# Substitutions in a minibinder against the Act minimal PKS acyl carrier protein

The target is the Act minimal PKS acyl carrier protein from Actinomycetes.

Target sequence: MNTTMTIDELREILVACAGGGDDEDGLRGDISDVTFEELGYDSLALIETAARLRLDHDVVVPDEEIAQLRTPRDLLDRINSQIGV

Starting binder sequence: PSAEALKRLIKSDPNSRSAKFVIRFLRLLKIFYEIDEEEGDVSLKEIVEKIFALLEILAKNGFSVDPALIEKFRVEFSGLSDDELKELIEMV

All structures here are computed models of target and binder, and all binding outcomes are predictions, not measurements.

## 1. F32I and L55M

The F32I/L55M variant is expected to bind about as well as the starting design, which stays in place. On binder helix 2, Phe32 rests against the target's Ile47 and Ala51, whereas isoleucine only grazes Ala51. On binder helix 3, Met55 keeps leucine's contacts with the target's Ser43 and Leu44 but loses Ile47. A new backbone hydrogen bond from binder Phe63 to target Ser43 may offset the thinner packing.

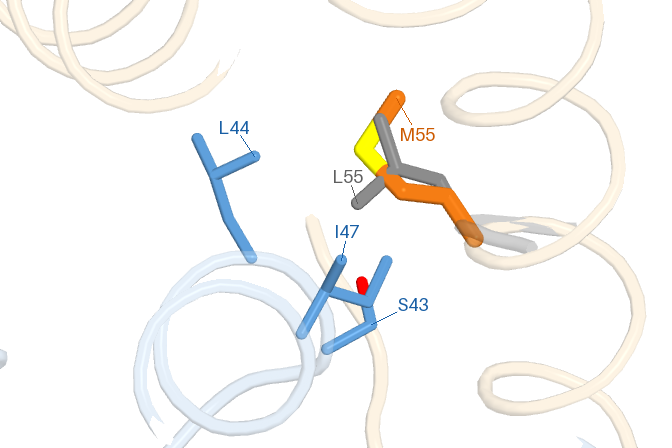
L55M beside target Ser43, Leu44 and Ile47, with the old side chain gray, the new one orange and target residues blue. Only one of the repeated predictions is pictured each time, with dashes for its possible hydrogen bonds; the text counts only contacts that most of the models share.

## 2. L54W

L54W likely makes the modeled binder looser than the starting design, and it is dropped. Leu54, on binder helix 3, lies against the target's Ile47 and Asp63. Tryptophan also reaches Ala50 and Ile66 and hydrogen-bonds to Asp63. However, binder Ile31 loses target Leu55 and binder Phe63 loses target Phe36, suggesting that the large ring unsettles packing elsewhere.

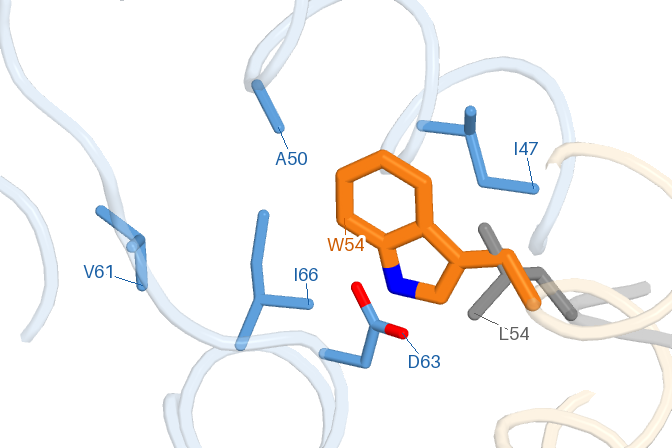
L54W with target Ile47, Ala50, Val61, Asp63 and Ile66.

## 3. L58Y

Predicted binding by the L58Y variant surpasses that of the starting design, making it the best design so far. Leu58, on binder helix 3, touches the target's Ser43, Ile47 and Ala67. Tyrosine keeps these, extends to Leu46, Asp63 and Ile66, and hydrogen-bonds to Asp63. A ring with a polar tip plausibly suits this hydrophobic patch with its acidic edge.

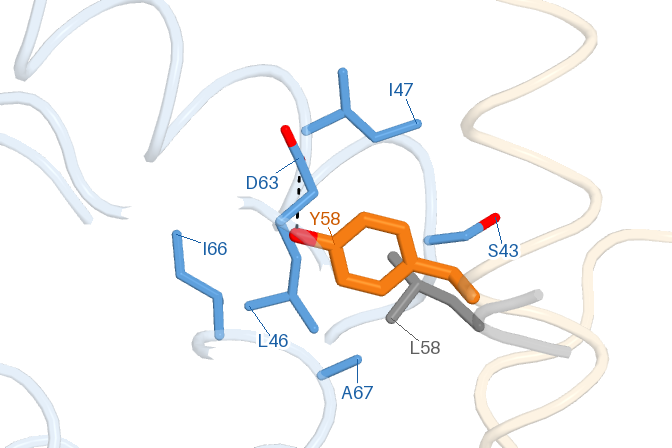
L58Y with target Ser43, Leu46, Ile47, Asp63, Ile66 and Ala67.

## 4. L28A, I31V and Y58L

Carrying L28A, I31V and Y58L, the binder is predicted to be stronger than the best design so far, and it takes that place. On binder helix 2, Ala28 gives up the target's Ile47 but keeps Glu48, while Val31 gives up Glu48 but keeps Ala51, Arg52 and Leu55. The restored Leu58 loses tyrosine's hydrogen bond. Binder Phe25 now meets target Leu44, and binder Arg24 trades its salt bridge with target Asp42 for a hydrogen bond to the backbone of target Ala18.

Only L28A and I31V now separate this design from the start. The smaller pair may let helix 2 sit more snugly, though their individual shares are unknown.

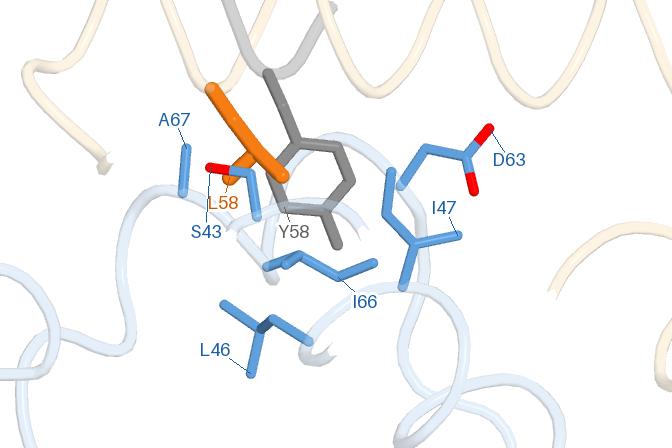
Y58L with target Ser43, Leu46, Ile47, Asp63, Ile66 and Ala67.

## 5. F21Y

In the modeled complex, F21Y is an affinity-reducing substitution, so the best design so far stands. Either ring at this position on binder helix 2 lies against target Leu44, and binder Val65 loses target Ser43. The added hydroxyl may be unwelcome beside a leucine, but the contacts offer little explanation.

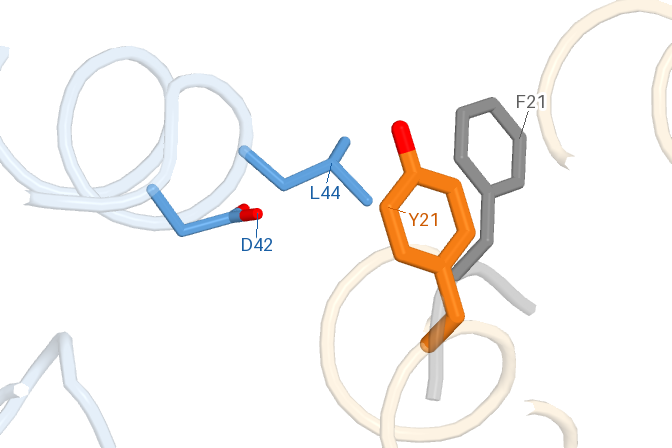
F21Y with target Asp42 and Leu44.

## 6. L54E and L58N

Variant L54E/L58N, modeled against the target, shows a large loss in affinity and is set aside. Binder Glu54 puts a negative charge beside target Asp63, and the salt bridge from binder Lys50 to that aspartate disappears. Binder Asn58 keeps only the target's Ser43, abandoning Ile47, Ile66 and Ala67. Repulsion and lost hydrophobic cover could both contribute.

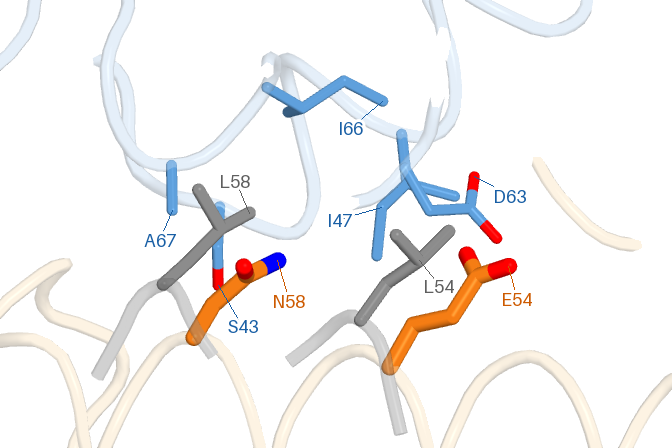
L58N and L54E with target Ser43, Ile47, Asp63, Ile66 and Ala67.

## 7. I35V and I51M

The I35V/I51M variant is expected to bind less tightly than the best design so far and is not kept. On binder helix 2, the shorter Val35 still touches the target's Arg54 and Leu55 but misses Ala51. On binder helix 3, Ile51 grazes the target's Leu44 and Ile47, and methionine grazes only Ile47. Binder Lys50 also loses its salt bridge to target Asp63. Either substitution could be responsible.

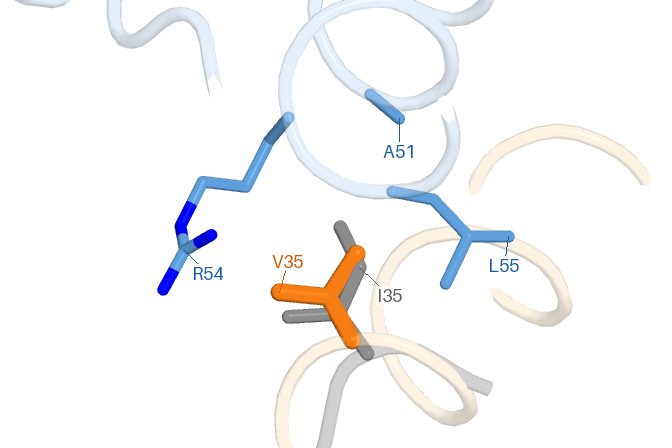
I35V with target Ala51, Arg54 and Leu55.

## 8. F63I

F63I likely makes the modeled binder far looser than the best design so far, and it is discarded. From a binder loop, Phe63 nestles among the target's Phe36, Leu46, Ala67 and Arg70. Isoleucine reaches only Ser43 and Leu46, and the backbone-to-backbone hydrogen bond between binder Ser64 and target Ser43 is lost. The broad aromatic ring appears to fill this site and steady the loop.

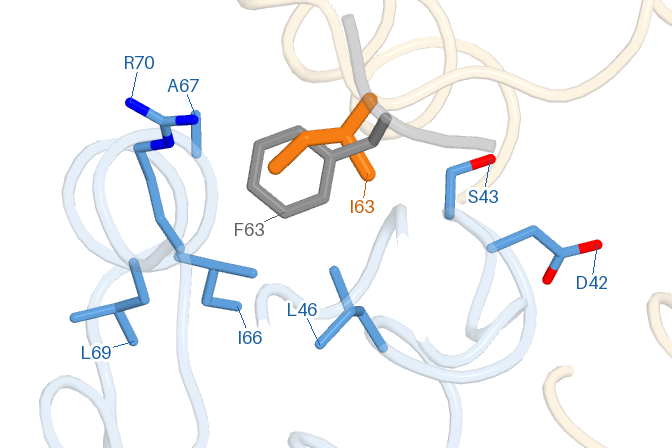
F63I with target Asp42, Ser43, Leu46, Ile66, Ala67, Leu69 and Arg70.

## 9. F32K and E34M

Computed binding by the F32K/E34M variant exceeds that of the best design so far, and both substitutions are carried forward. Binder position 32 exchanges packing on the target's Ile47 and Ala51 for a salt bridge with Asp63, replacing binder Lys50 as its partner. Binder Met34 lies against target Leu55, as glutamate did, and binder Arg24 regains its salt bridge with target Asp42. The new charge pairing is a plausible benefit, but this variant alone cannot separate the substitutions.

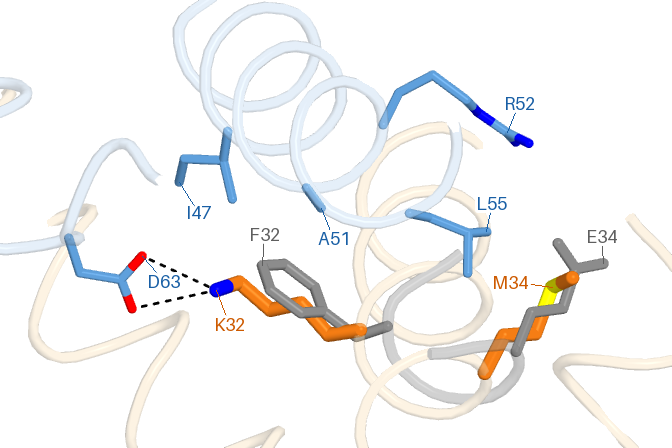
F32K and E34M with target Ile47, Ala51, Arg52, Leu55 and Asp63.

## 10. F21Y and F25L

With F21Y and F25L, the binder is predicted to be much weaker than the best design so far, which is retained. Both binder positions still touch target Leu44, while binder Val65 again loses target Ser43. F21Y alone cost less in an earlier background, so removing the ring at position 25 may add to the damage. The contacts do not account for the size of the drop.

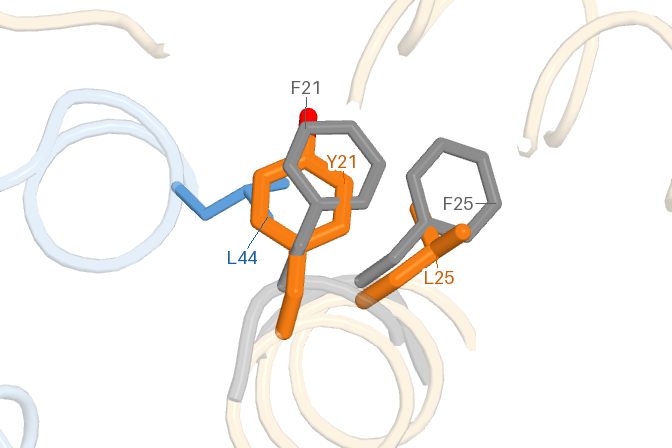
F21Y and F25L with target Leu44.

## 11. K32R and F63N

In the modeled complex, the K32R/F63N pair sharply reduces affinity and is not adopted. Binder Arg32 preserves the salt bridge to target Asp63. Binder Asn63, small and polar, only skims the target's Tyr41, Ser43 and Leu46, and the neighboring binder Ser64 loses its hydrogen bonds to Ser43. Given the F63I result, losing the ring is the likelier cause.

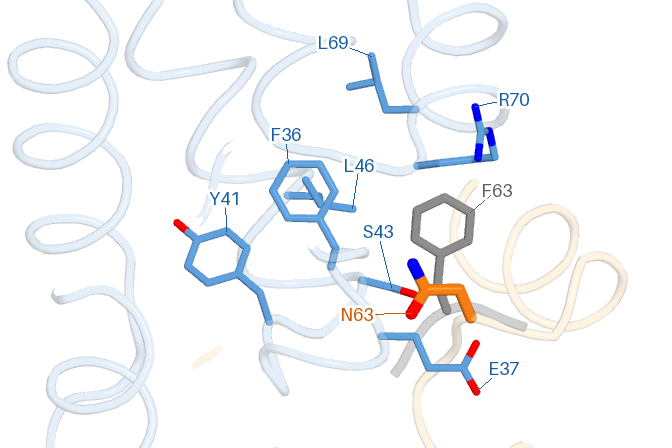
F63N with target Phe36, Glu37, Tyr41, Ser43, Leu46, Leu69 and Arg70.

## 12. F21W, R24Y and K32I

Variant F21W/R24Y/K32I, computed against the target, loses affinity, leaving the best design so far unchanged. Binder Trp21 stays on target Leu44. Binder Tyr24 keeps the hydrogen bond to the target's Ala18 backbone but cannot form arginine's salt bridges with Asp23 and Asp42. Binder Ile32 gives up the salt bridge to target Asp63 and only brushes Ile47 and Ala51. Removing positive charges from an acidic surface may explain the loss, though no substitution is isolated.

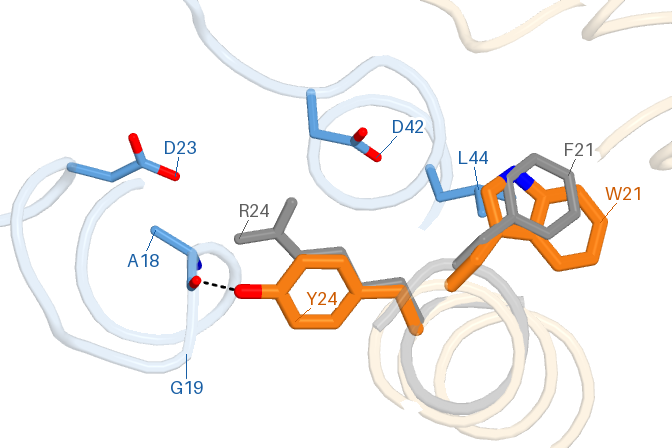
R24Y and F21W with target Ala18, Gly19, Asp23, Asp42 and Leu44.

## 13. A28R

The A28R variant is expected to bind far less tightly than the best design so far and goes no further. Binder Ala28 sits against target Glu48. Arginine instead lies along the target's Ile47 and Ala51, hydrogen-bonds to the Ile47 backbone and forms a salt bridge with Asp63. Yet binder Arg27, Val31 and Met34 lose their respective contacts with the target's Ala16, Arg52 and Leu55. The long side chain seems to wedge the helices apart.

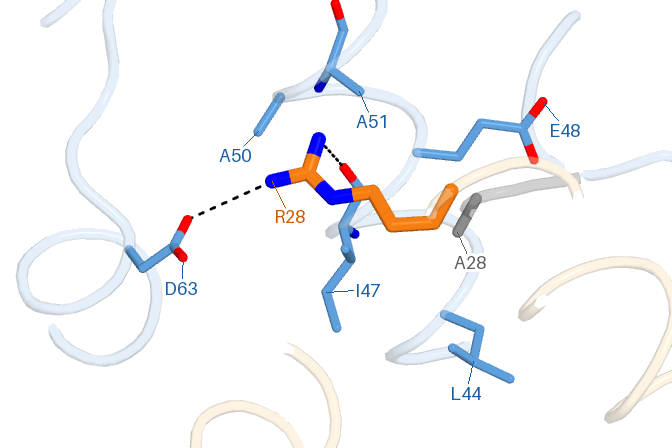
A28R with target Leu44, Ile47, Glu48, Ala50, Ala51 and Asp63.

## 14. A28L, L54V and V65A

Together, A28L, L54V and V65A likely make the modeled binder much looser than the best design so far, and none is kept. Binder Leu28 regains target Ile47, binder Val54 keeps the target's Ile47 and Asp63, and Ala65 in the binder loop nearly loses target Ser43. Binder Phe25 leaves target Leu44, and binder Arg24 loses its salt bridge to target Asp23. Crowding at position 28 is one possible cause, and the shortened side chains are another.

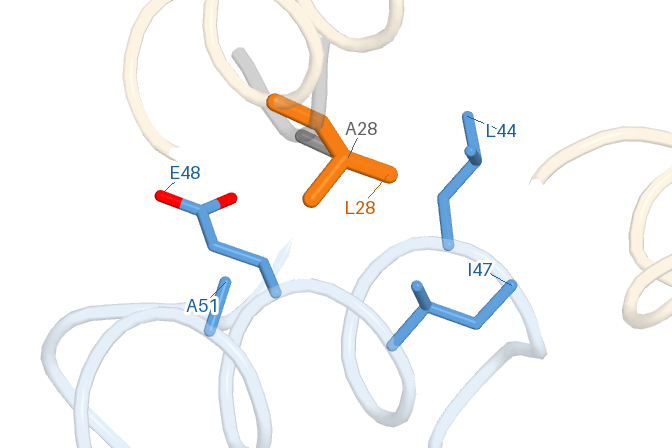
A28L with target Leu44, Ile47, Glu48 and Ala51.

## 15. A28V

Predicted binding by the A28V variant resembles that of the best design so far, so Ala28 stays. Valine adds the target's Leu44 and Ile47 to the contact with Glu48, while binder Leu55 loses target Ser43. The site apparently has room for a small branched side chain, with no net benefit.

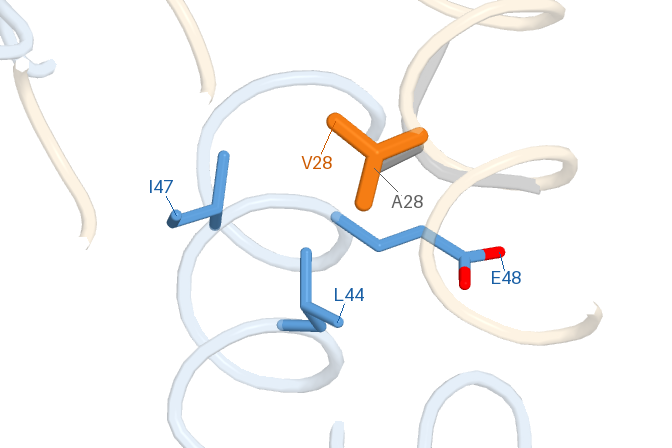
A28V with target Leu44, Ile47 and Glu48.

## 16. E38A, L54S and N61Q

Carrying E38A, L54S and N61Q, the binder is predicted to be far weaker than the best design so far, and the variant is dropped. Binder Ala38 loses a marginal contact with target Leu55. Binder Ser54 leaves the target's Ile47 and Asp63 to hydrogen-bond with Glu64. At binder position 61, a backbone hydrogen bond to target Arg70 gives way to a bond with target Gln68. Binder Leu55 also loses the target's Ser43 and Ile47, suggesting that helix 3 shifts and that the new polar bonds poorly replace its packing.

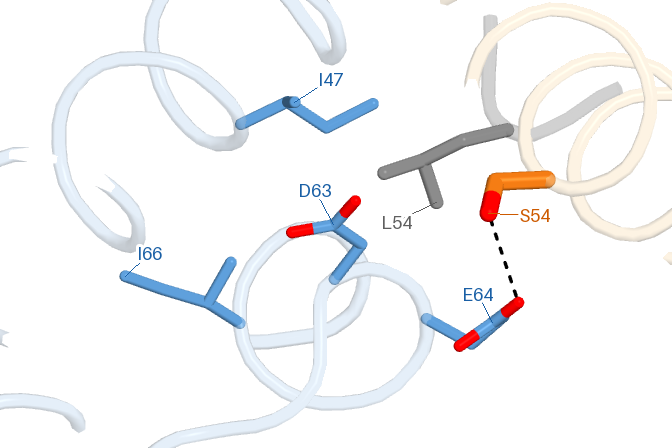
L54S with target Ile47, Asp63, Glu64 and Ile66.

## 17. A28L and L55M

In the modeled complex, A28L with L55M greatly reduces affinity, and the best design so far remains. Binder Leu28 gains target Ile47 while binder Met55 loses it. As in variant 14, binder Phe25 leaves target Leu44 and binder Arg24 loses target Asp23. Since L55M was tolerated alongside F32I, the shared A28L is the stronger suspect, although the backgrounds differ.

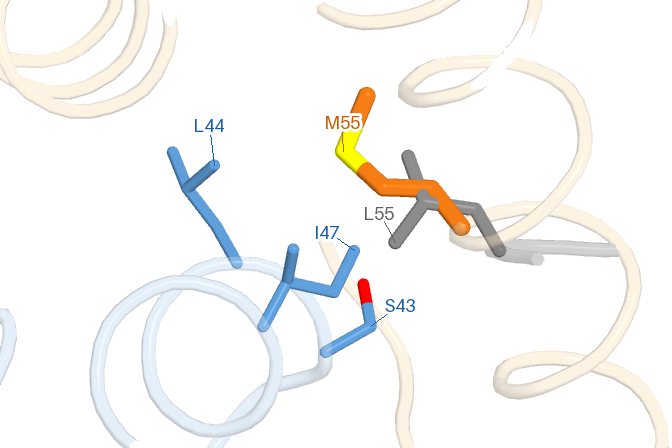
L55M with target Ser43, Leu44 and Ile47.

## 18. F21Y and R24W

Variant F21Y/R24W, modeled against the target, suffers a large loss in affinity and is not carried forward. Binder Tyr21 now hydrogen-bonds to target Asp42. Binder Trp24 spreads over the target's Ala18, Gly19, Asp42 and Leu44 and bonds to the Cys17 backbone, but arginine's salt bridges with Asp23 and Asp42 are gone. Their loss probably compounds the cost seen with F21Y alone.

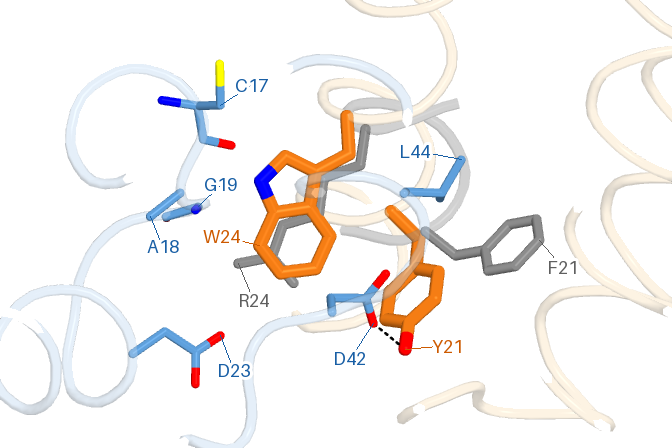
R24W and F21Y with target Cys17, Ala18, Gly19, Asp23, Asp42 and Leu44.

## 19. M34E

The M34E variant is expected to bind about as well as the best design so far, so Met34 stays. Either side chain at this binder position rests on target Leu55. Because this undoes one substitution of variant 9 without evident cost, it points to F32K as the source of that predicted gain.

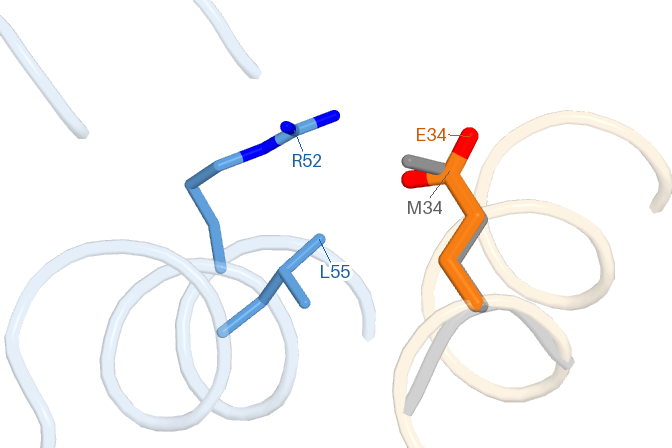
M34E with target Arg52 and Leu55.

## The best design and what the target wants

The best design overall is variant 9, which differs from the start by L28A, I31V, F32K and E34M. It is predicted to bind far better than the starting design, with a confidently modeled interface.

Final binder sequence: PSAEALKRLIKSDPNSRSAKFVIRFLRALKVKYMIDEEEGDVSLKEIVEKIFALLEILAKNGFSVDPALIEKFRVEFSGLSDDELKELIEMV

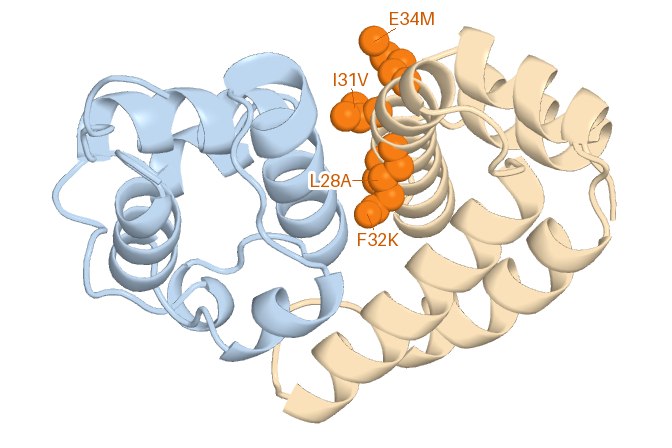
The whole final complex, with the target pale blue, the binder pale orange and side chains that differ from the start as orange spheres.

The predictions favor close hydrophobic packing along the target helix that runs from Ser43 to Leu55. On binder helix 2, Phe21 and Phe25 cover target Leu44, while Val31 and Ile35 meet target Ala51 and Leu55. Between them, binder position 28 does best with alanine or valine, and position 34 accepts methionine or glutamate. On binder helix 3, Leu54, Leu55 and Leu58 surround target Ile47, and tyrosine at 58 also helps in the starting background. In the binder loop, the ring of Phe63 fills the site by target Phe36 and Leu46, beside the backbone bonds from binder Ser64 to target Ser43.

Around this core, the models favor positive side chains facing the target's acids: binder Arg24 at Asp23 and Asp42, binder Arg27 at Glu48, and binder Lys32 at Asp63.

They disfavor long side chains at binder position 28, tyrosine at 21, tryptophan at 54 and loss of the ring at 63. On evidence from combined substitutions only, they also disfavor uncharged aromatics at 24 and small or polar replacements for the leucines at 54 and 58. New contacts, even salt bridges, tend to bring no predicted gain when they displace the packing around them.